The target was a DUF3576 domain-containing protein from Bosea caraganae, and the sequence used may be only one domain of it. Its binding site combined an exposed strand edge, the helical surface beside it and several basic side chains.

Target sequence: MPPGSEEALQQAKEQEPLIRRMIAQALVNANEMKAGPFSPRARVSSATITGPNVHQDPITGGWAVLFCVNAQSKRNFSETIQKQIAVYKTANGWRLSGRNLQGGIDCGKETKPFTDLITLASELADAHDQAKQ

Starting design, a 63-residue minibinder: DDDERYDSEYMMIGGELRHIEIYKNKKTGKFTIKVYEVNFDEPNKLLETIKGLTKSEVAEFLQ

In the starting model, binder Tyr10 paired through its backbone with target Leu96, while binder Glu9, Met11 and Leu62 gathered around target Arg95. A binder loop carrying Phe40 and Asn44 lay against the target helix that holds Gln25, Val28 and Asn29. All structures and binding effects described here came from calculation rather than experiment. Each variant was made from the best binder so far, called the parent sequence, and compared with it.

The mutation p.Glu9Phe was computed to be unfavorable. In its binder loop, Glu9 had formed a salt bridge with target Arg95 and also rested against target Ser97. Phenylalanine kept only a packing contact with the arginine. Binder Met12 gained a backbone hydrogen bond to target Trp94, but binder Leu62 came away from Arg95, and the new contacts apparently did not repay these losses.

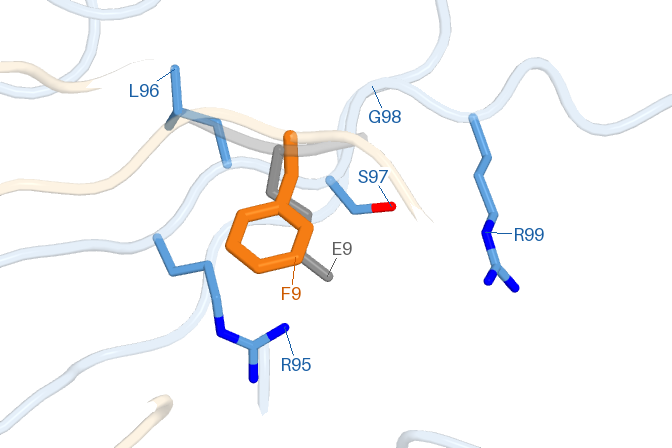
Close-up of p.Glu9Phe beside target Arg95 and Ser97, with the old side chain in gray, the new one in orange and target residues in blue. In every panel, a dashed line is a polar contact in that particular model; some don't hold up in repeat predictions, and the text doesn't count them.

At the same position, p.Glu9Tyr was predicted to be beneficial. Tyrosine also gave up the salt bridge, but it lay along target Arg95, Leu96 and Ser97, while binder Tyr10 stopped packing against Leu96. A negative charge was evidently not required here, and the wider contact may have compensated for it. This variant became the parent sequence.

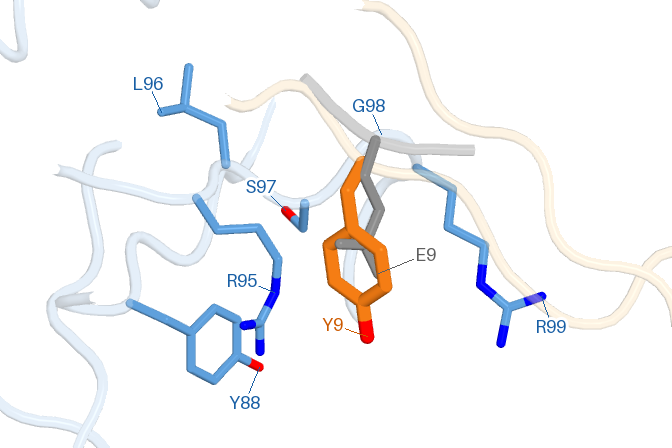
Position 9 with p.Glu9Tyr, shown with target Arg95, Leu96 and Ser97.

The calculation strongly disfavored p.Leu62Phe. Leu62, in the binder's helix, had packed against target Arg95 and hydrogen-bonded to it through the backbone. With phenylalanine, the binder could not be placed on the target with confidence. A rigid ring may have been too bulky for the space beside the arginine.

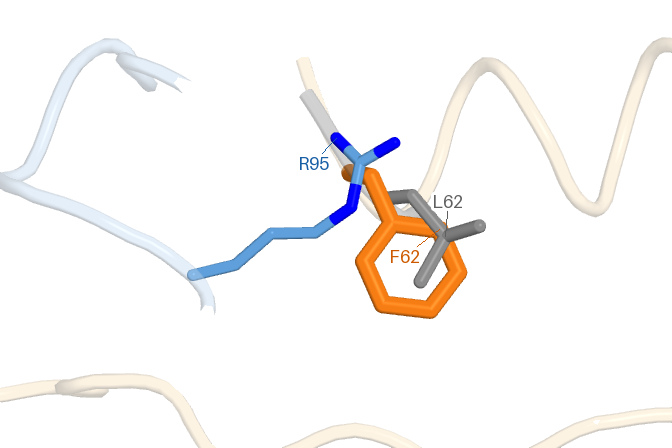
The p.Leu62Phe mutation next to target Arg95.

A charge reversal in the binder's first strand, p.Asp7Lys, was predicted to be neutral. Asp7 had formed a salt bridge with target Arg99, whereas lysine found no lasting partner, and binder Ser8 lost its backbone hydrogen bond to target Gly98. That end of the interface seemed to contribute little, and the parent sequence was kept.

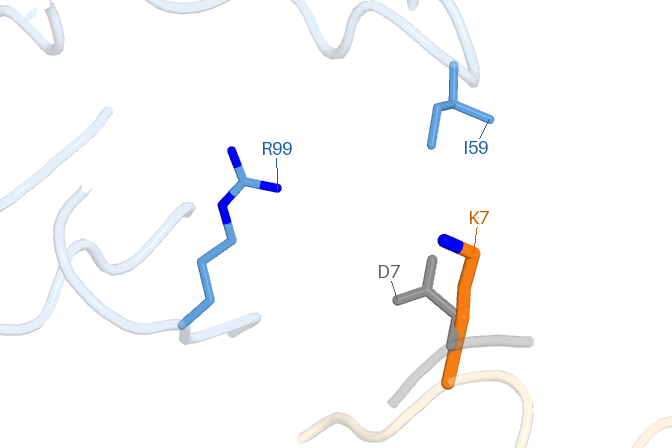
View of p.Asp7Lys with target Ile59 and Arg99.

For p.Tyr10Arg, the computed effect was highly unfavorable. From the binder's second strand, Tyr10 had packed against target Ala26 and Asn29, hydrogen-bonded to Asn29 and paired its backbone with target Leu96. The arginine variant yielded no reliable complex. A flexible, charged side chain probably could not replace a ring that linked the target's helix to its strand.

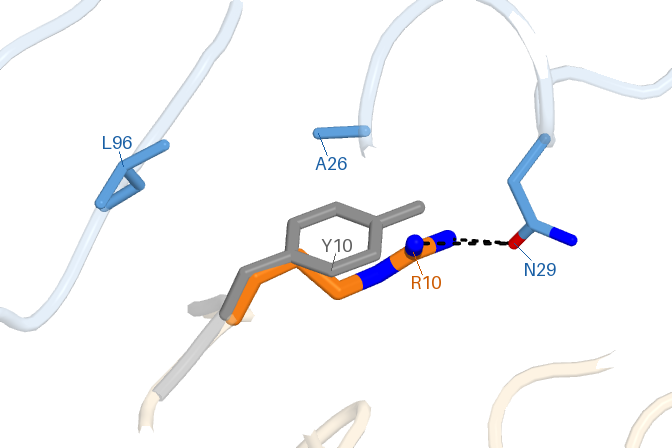
Target Ala26, Asn29 and Leu96 around p.Tyr10Arg.

Together, p.Leu62Ala and p.Gln63Arg were predicted to be strongly deleterious. Alanine retained both the backbone hydrogen bond and some packing with target Arg95, and the terminal arginine only grazed target Thr90 and Ala91, as glutamine had. The contacts therefore did not explain the drop. Lost hydrophobic bulk and added positive charge were both possible causes, and the pair did not separate them.

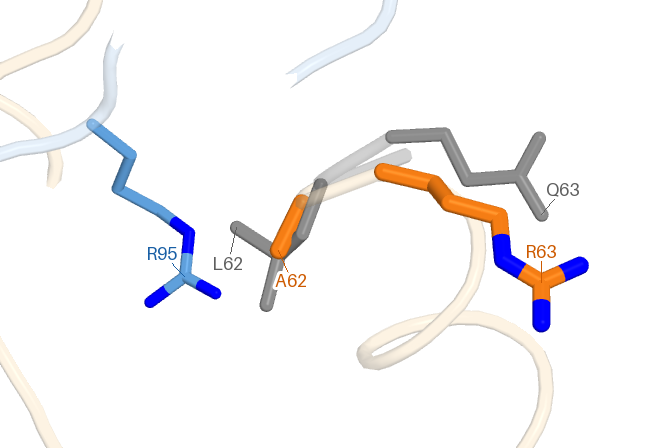
Close-up of p.Leu62Ala with target Arg95.

The p.Leu62Asn variant was heavily disfavored by the calculation. Asparagine is close to leucine in size but polar, and it merely brushed target Thr90 and Arg95, without leucine's packing or backbone hydrogen bond. Binder Met12 gained a backbone bond to target Trp94 while binder Ser8 lost its bond to target Gly98. Position 62 appeared to need hydrophobic character as well as a suitable size.

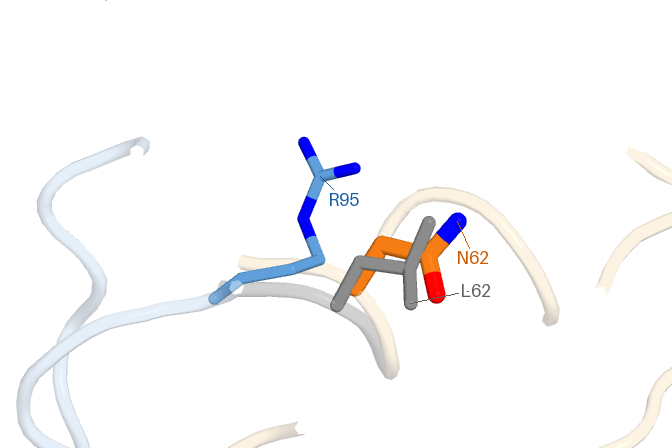
Target Arg95 beside the p.Leu62Asn mutation.

Introducing p.Asn44Tyr was computed to be very unfavorable. The small amide of Asn44, in a binder loop, had been hydrogen-bonded to target Asn29 and Lys34. No dependable binding arrangement emerged with tyrosine, whose long ring was probably unable to reproduce those close polar contacts.

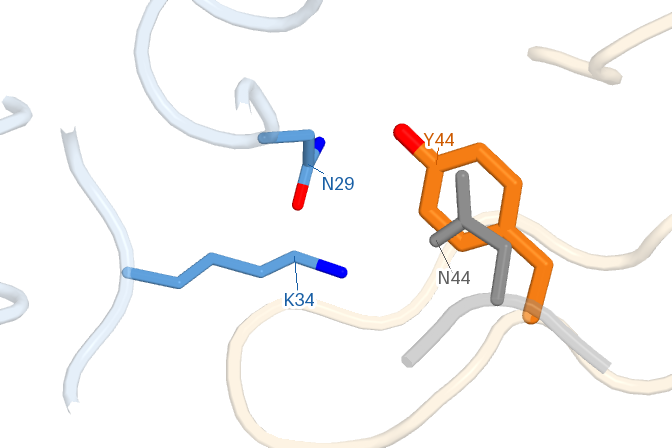
The p.Asn44Tyr mutation with target Asn29 and Lys34.

With p.Leu62Tyr, the prediction was severely deleterious. The model no longer settled on a trustworthy complex, so nothing could be identified in place of leucine's contacts with target Arg95. The result matched that of phenylalanine and suggested that an aromatic ring fitted poorly here, with or without a hydroxyl.

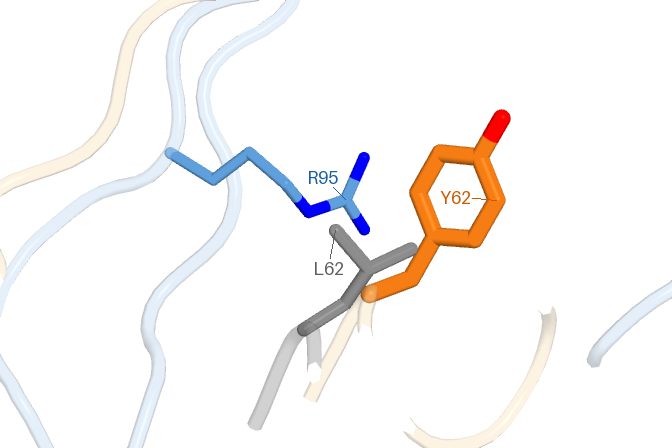
Position 62 with p.Leu62Tyr, drawn with target Arg95.

The calculation favored p.Asp41Glu. In the parent sequence, this binder loop residue had made only glancing contact with target Arg41 and His128. Glutamate carries the same charge on a longer side chain, and that reach presumably allowed the hydrogen bond it formed with His128, in a target helix. The mutation joined Tyr9 in the parent sequence.

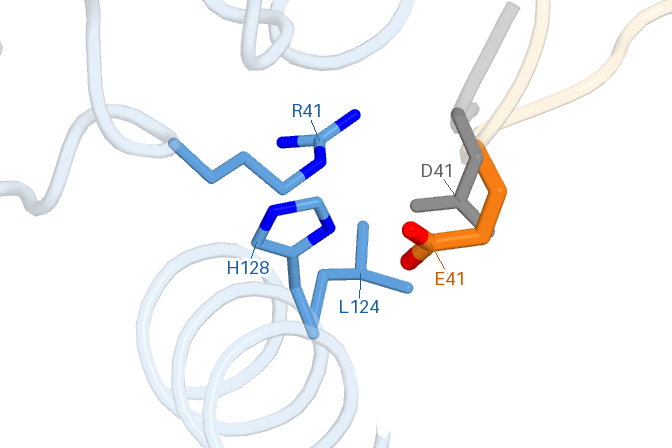
View of p.Asp41Glu among target Arg41, Leu124 and His128.

The effect of p.Asp7Trp was computed to be neutral. Asp7 only skimmed target Arg99 in this parent's model, whereas tryptophan packed against target Ile59, and binder Gln63 gained a backbone hydrogen bond to target Ala91. These additions brought no clear predicted advantage and the mutation was not kept. As with lysine, position 7 looked permissive.

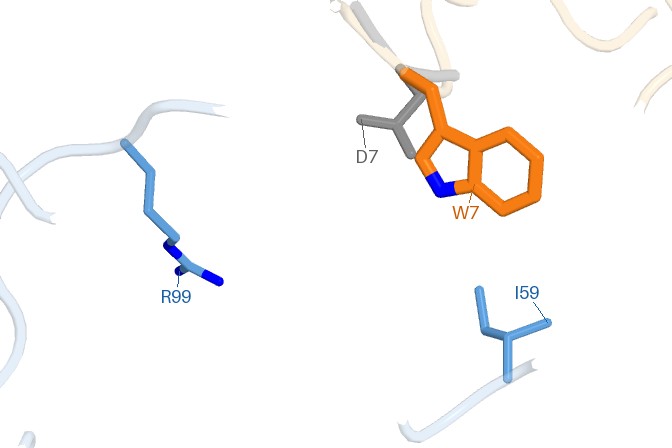
Target Ile59 and Arg99 near p.Asp7Trp.

A variant combining p.Ser8Val and p.Phe40Tyr was neither favored nor disfavored by the calculation. Valine lost the backbone hydrogen bond that serine had made with target Gly98. Tyrosine kept phenylalanine's packing on target Val28, Asn29 and Leu124 and its backbone bond to target Arg41, but lost touch with target Gln25. Binder Glu41 also came to rest against target His128. Both mutations may have been tolerated, or their effects may have cancelled, and neither was retained.

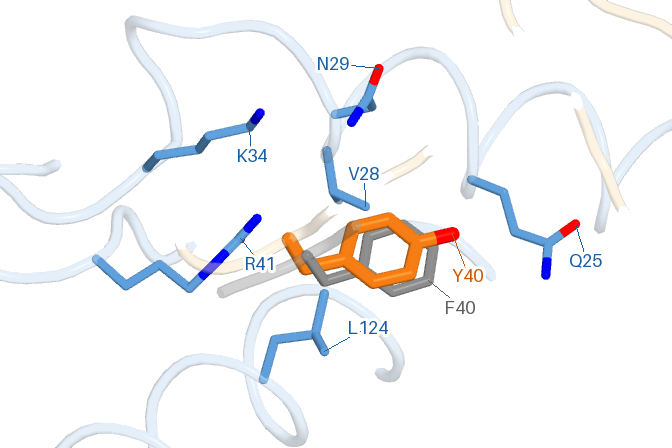
Close-up of p.Phe40Tyr with target Gln25, Val28, Asn29, Arg41 and Leu124.

The pair p.Tyr9Trp and p.Leu17Arg was predicted to be highly deleterious. Tyr9 had covered target Arg95 through Ser97, and Leu17, in the binder's third strand, had packed against target Gln25. The variant had no credible docked structure. Either the larger ring or a charge at a packing position could have been responsible.

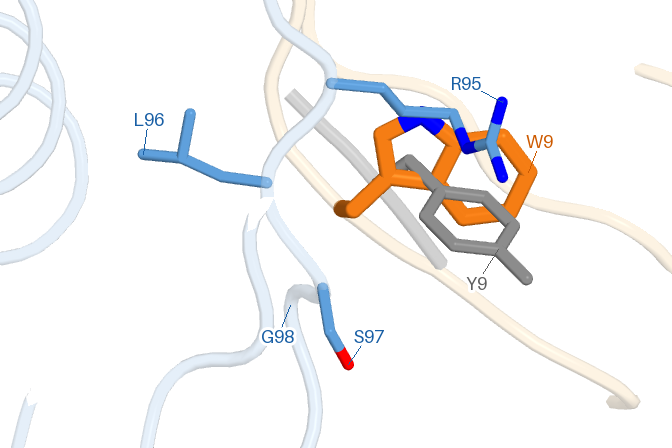
The p.Tyr9Trp variant laid onto the parent's pose, with target Arg95, Leu96, Ser97 and Gly98.

On its own, p.Leu62Val was computed to be unfavorable, though less so than the earlier substitutions there. Valine preserved the packing and the backbone hydrogen bond with target Arg95, so the contacts gave no explanation. It is hydrophobic but shorter than leucine, and its branching near the backbone suits helices less well, either of which may have mattered.

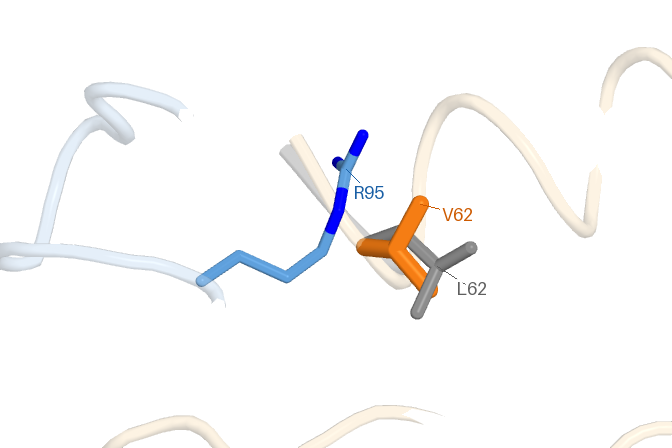
The p.Leu62Val mutation against target Arg95.

Removing a hydroxyl through p.Tyr9Phe was disfavored by the calculation. Phenylalanine touched target Arg95 but no longer Leu96 or Ser97. Binder Tyr10 regained its packing on Leu96, and binder Met12 picked up target Met22 and Trp94. However, binder Asn44 lost its hydrogen bond to target Asn29, and binder Leu62 let go of Arg95. Both phenylalanine variants at position 9 thus lost the Leu62 contact, hinting at an unhelpful shift of the whole binder.

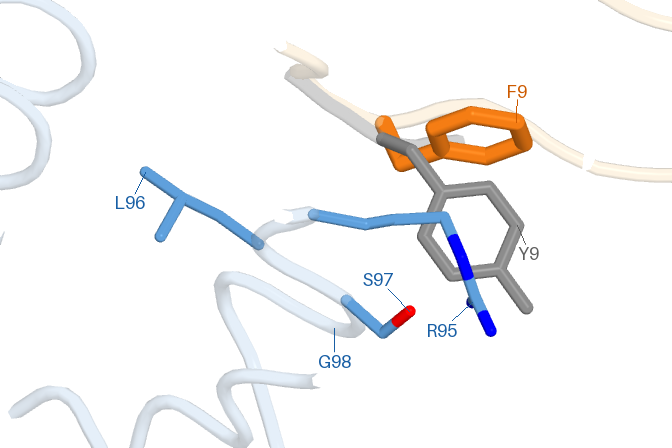
Position 9 with p.Tyr9Phe, alongside target Arg95, Leu96 and Ser97.

In combination, p.Phe40Leu and p.Leu62Thr were computed to be strongly unfavorable. Leucine at position 40 kept target Leu124 and the backbone bond to target Arg41, but did not reach target Gln25, Val28 or Asn29. Threonine still packed on target Arg95, without the backbone bond. Binder Tyr10 and Asn39 also lost contacts with Asn29, and binder Glu41 lost its bond to target His128. Both ends of the interface loosened, so neither mutation could be singled out.

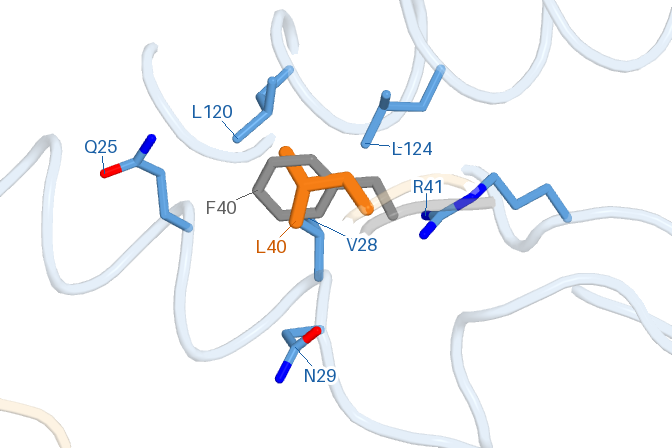
View of p.Phe40Leu with target Gln25, Val28, Asn29 and Leu124.

A strongly deleterious effect was predicted for p.Tyr9Lys. Lysine still packed against target Arg95, but it gave up tyrosine's contacts with target Leu96 and Ser97 and brought a positive charge close to the arginine. Repulsion was the likely cause, and a new contact between binder Met12 and target Met22 did not offset it.

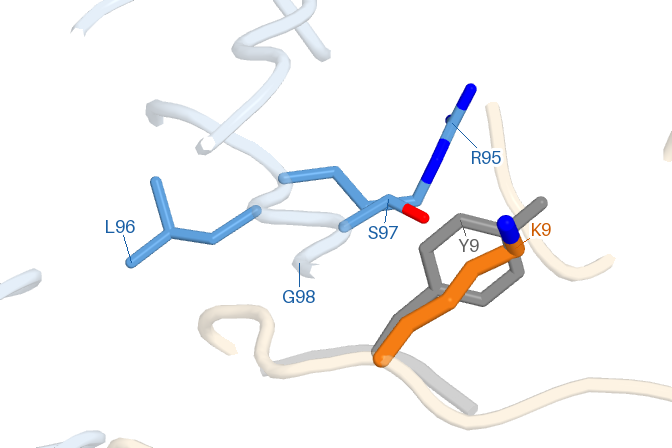
Target Arg95, Leu96 and Ser97 around p.Tyr9Lys.

The calculation disfavored the combination of p.Tyr10Phe and p.Asn39Gly. Phenylalanine kept its contact with target Ala26 and its backbone pairing with target Leu96, but lost both packing and hydrogen bonding to target Asn29. Glycine retained the backbone bond to Asn29 but not the one to target Lys34. Binder Phe40 and Glu42 also lost contacts with Asn29 and Lys34, respectively. The missing hydroxyl, a more flexible loop or both could have weakened this polar network.

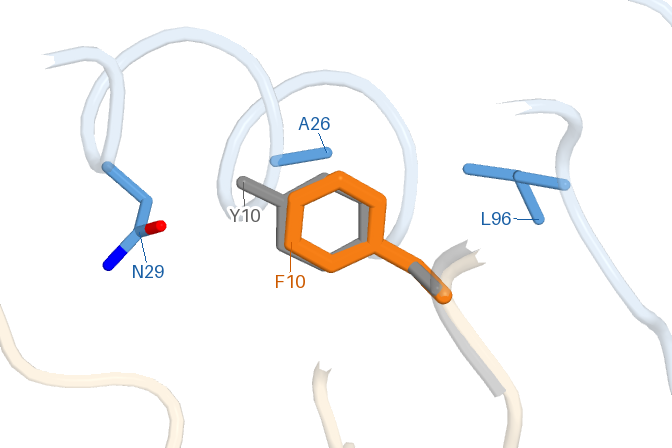
Close-up of p.Tyr10Phe with target Ala26, Asn29 and Leu96.

The variant carrying p.Tyr9Pro and p.Gln63Asn was predicted to be beneficial. Proline packed only on target Arg95, and asparagine remained as loosely placed near target Thr90 and Ala91 as glutamine had been. Binder Asp7 gained hydrogen bonds to the backbone of target Gly98 and Arg99, and binder Tyr10 packed on target Leu96 again, although binder Asn39 lost its backbone bond to target Asn29. Proline may have stiffened the loop in a useful shape, but neither mutation was tested alone. Both were carried forward.

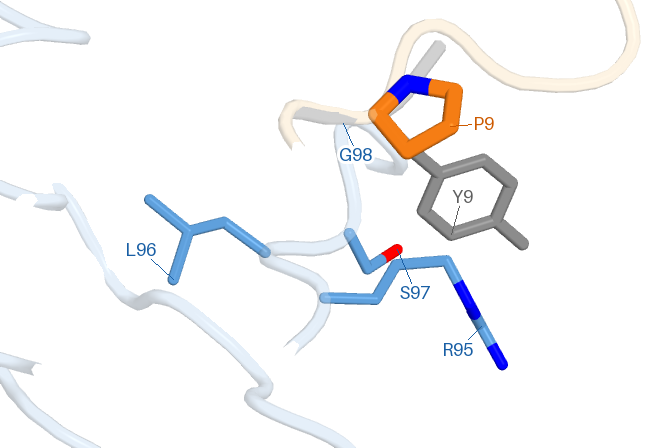
The p.Tyr9Pro mutation with target Arg95, Leu96, Ser97 and Gly98.

That variant was the best design overall, differing from the start by p.Glu9Pro, p.Asp41Glu and p.Gln63Asn. The calculation favored it over the starting design by a wide margin, and its interface was modelled with confidence.

Final sequence: DDDERYDSPYMMIGGELRHIEIYKNKKTGKFTIKVYEVNFEEPNKLLETIKGLTKSEVAEFLN

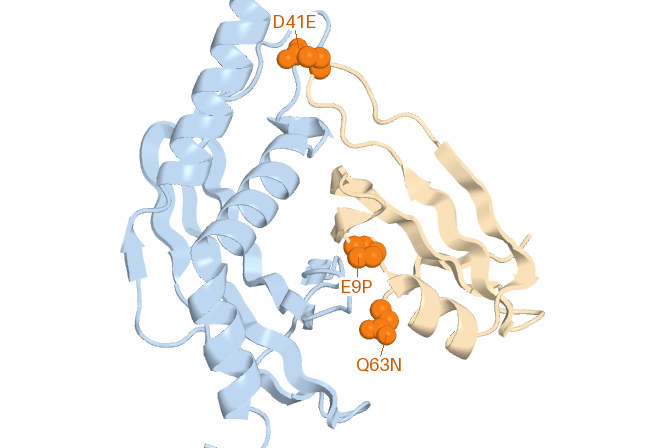
The whole final complex, with the target in pale blue, the binder in pale orange and the side chains that differ from the start as orange spheres.

Overall, the predictions favored a binder that held both the target's strand edge and the surface around target Asn29. Tyrosine at binder position 10 joined the two, and a small hydrogen-bonding asparagine at position 44 linked target Asn29 and Lys34. An aromatic ring at position 40 covered target Val28 and Leu124, although the evidence for that preference came only from paired mutations. At position 41, glutamate was preferred to aspartate and reached target His128.

Around target Arg95, the predictions favored leucine at binder position 62 over every aromatic, smaller or polar replacement tried. Position 9 did well with tyrosine, and better with proline accompanied by Asn63, so neither a salt bridge nor broad contact was essential there. Position 7 accepted very different side chains with little computed effect. The choices to avoid, by these predictions, were lysine or phenylalanine at position 9, arginine at position 10, tyrosine at position 44 and departures from leucine at position 62.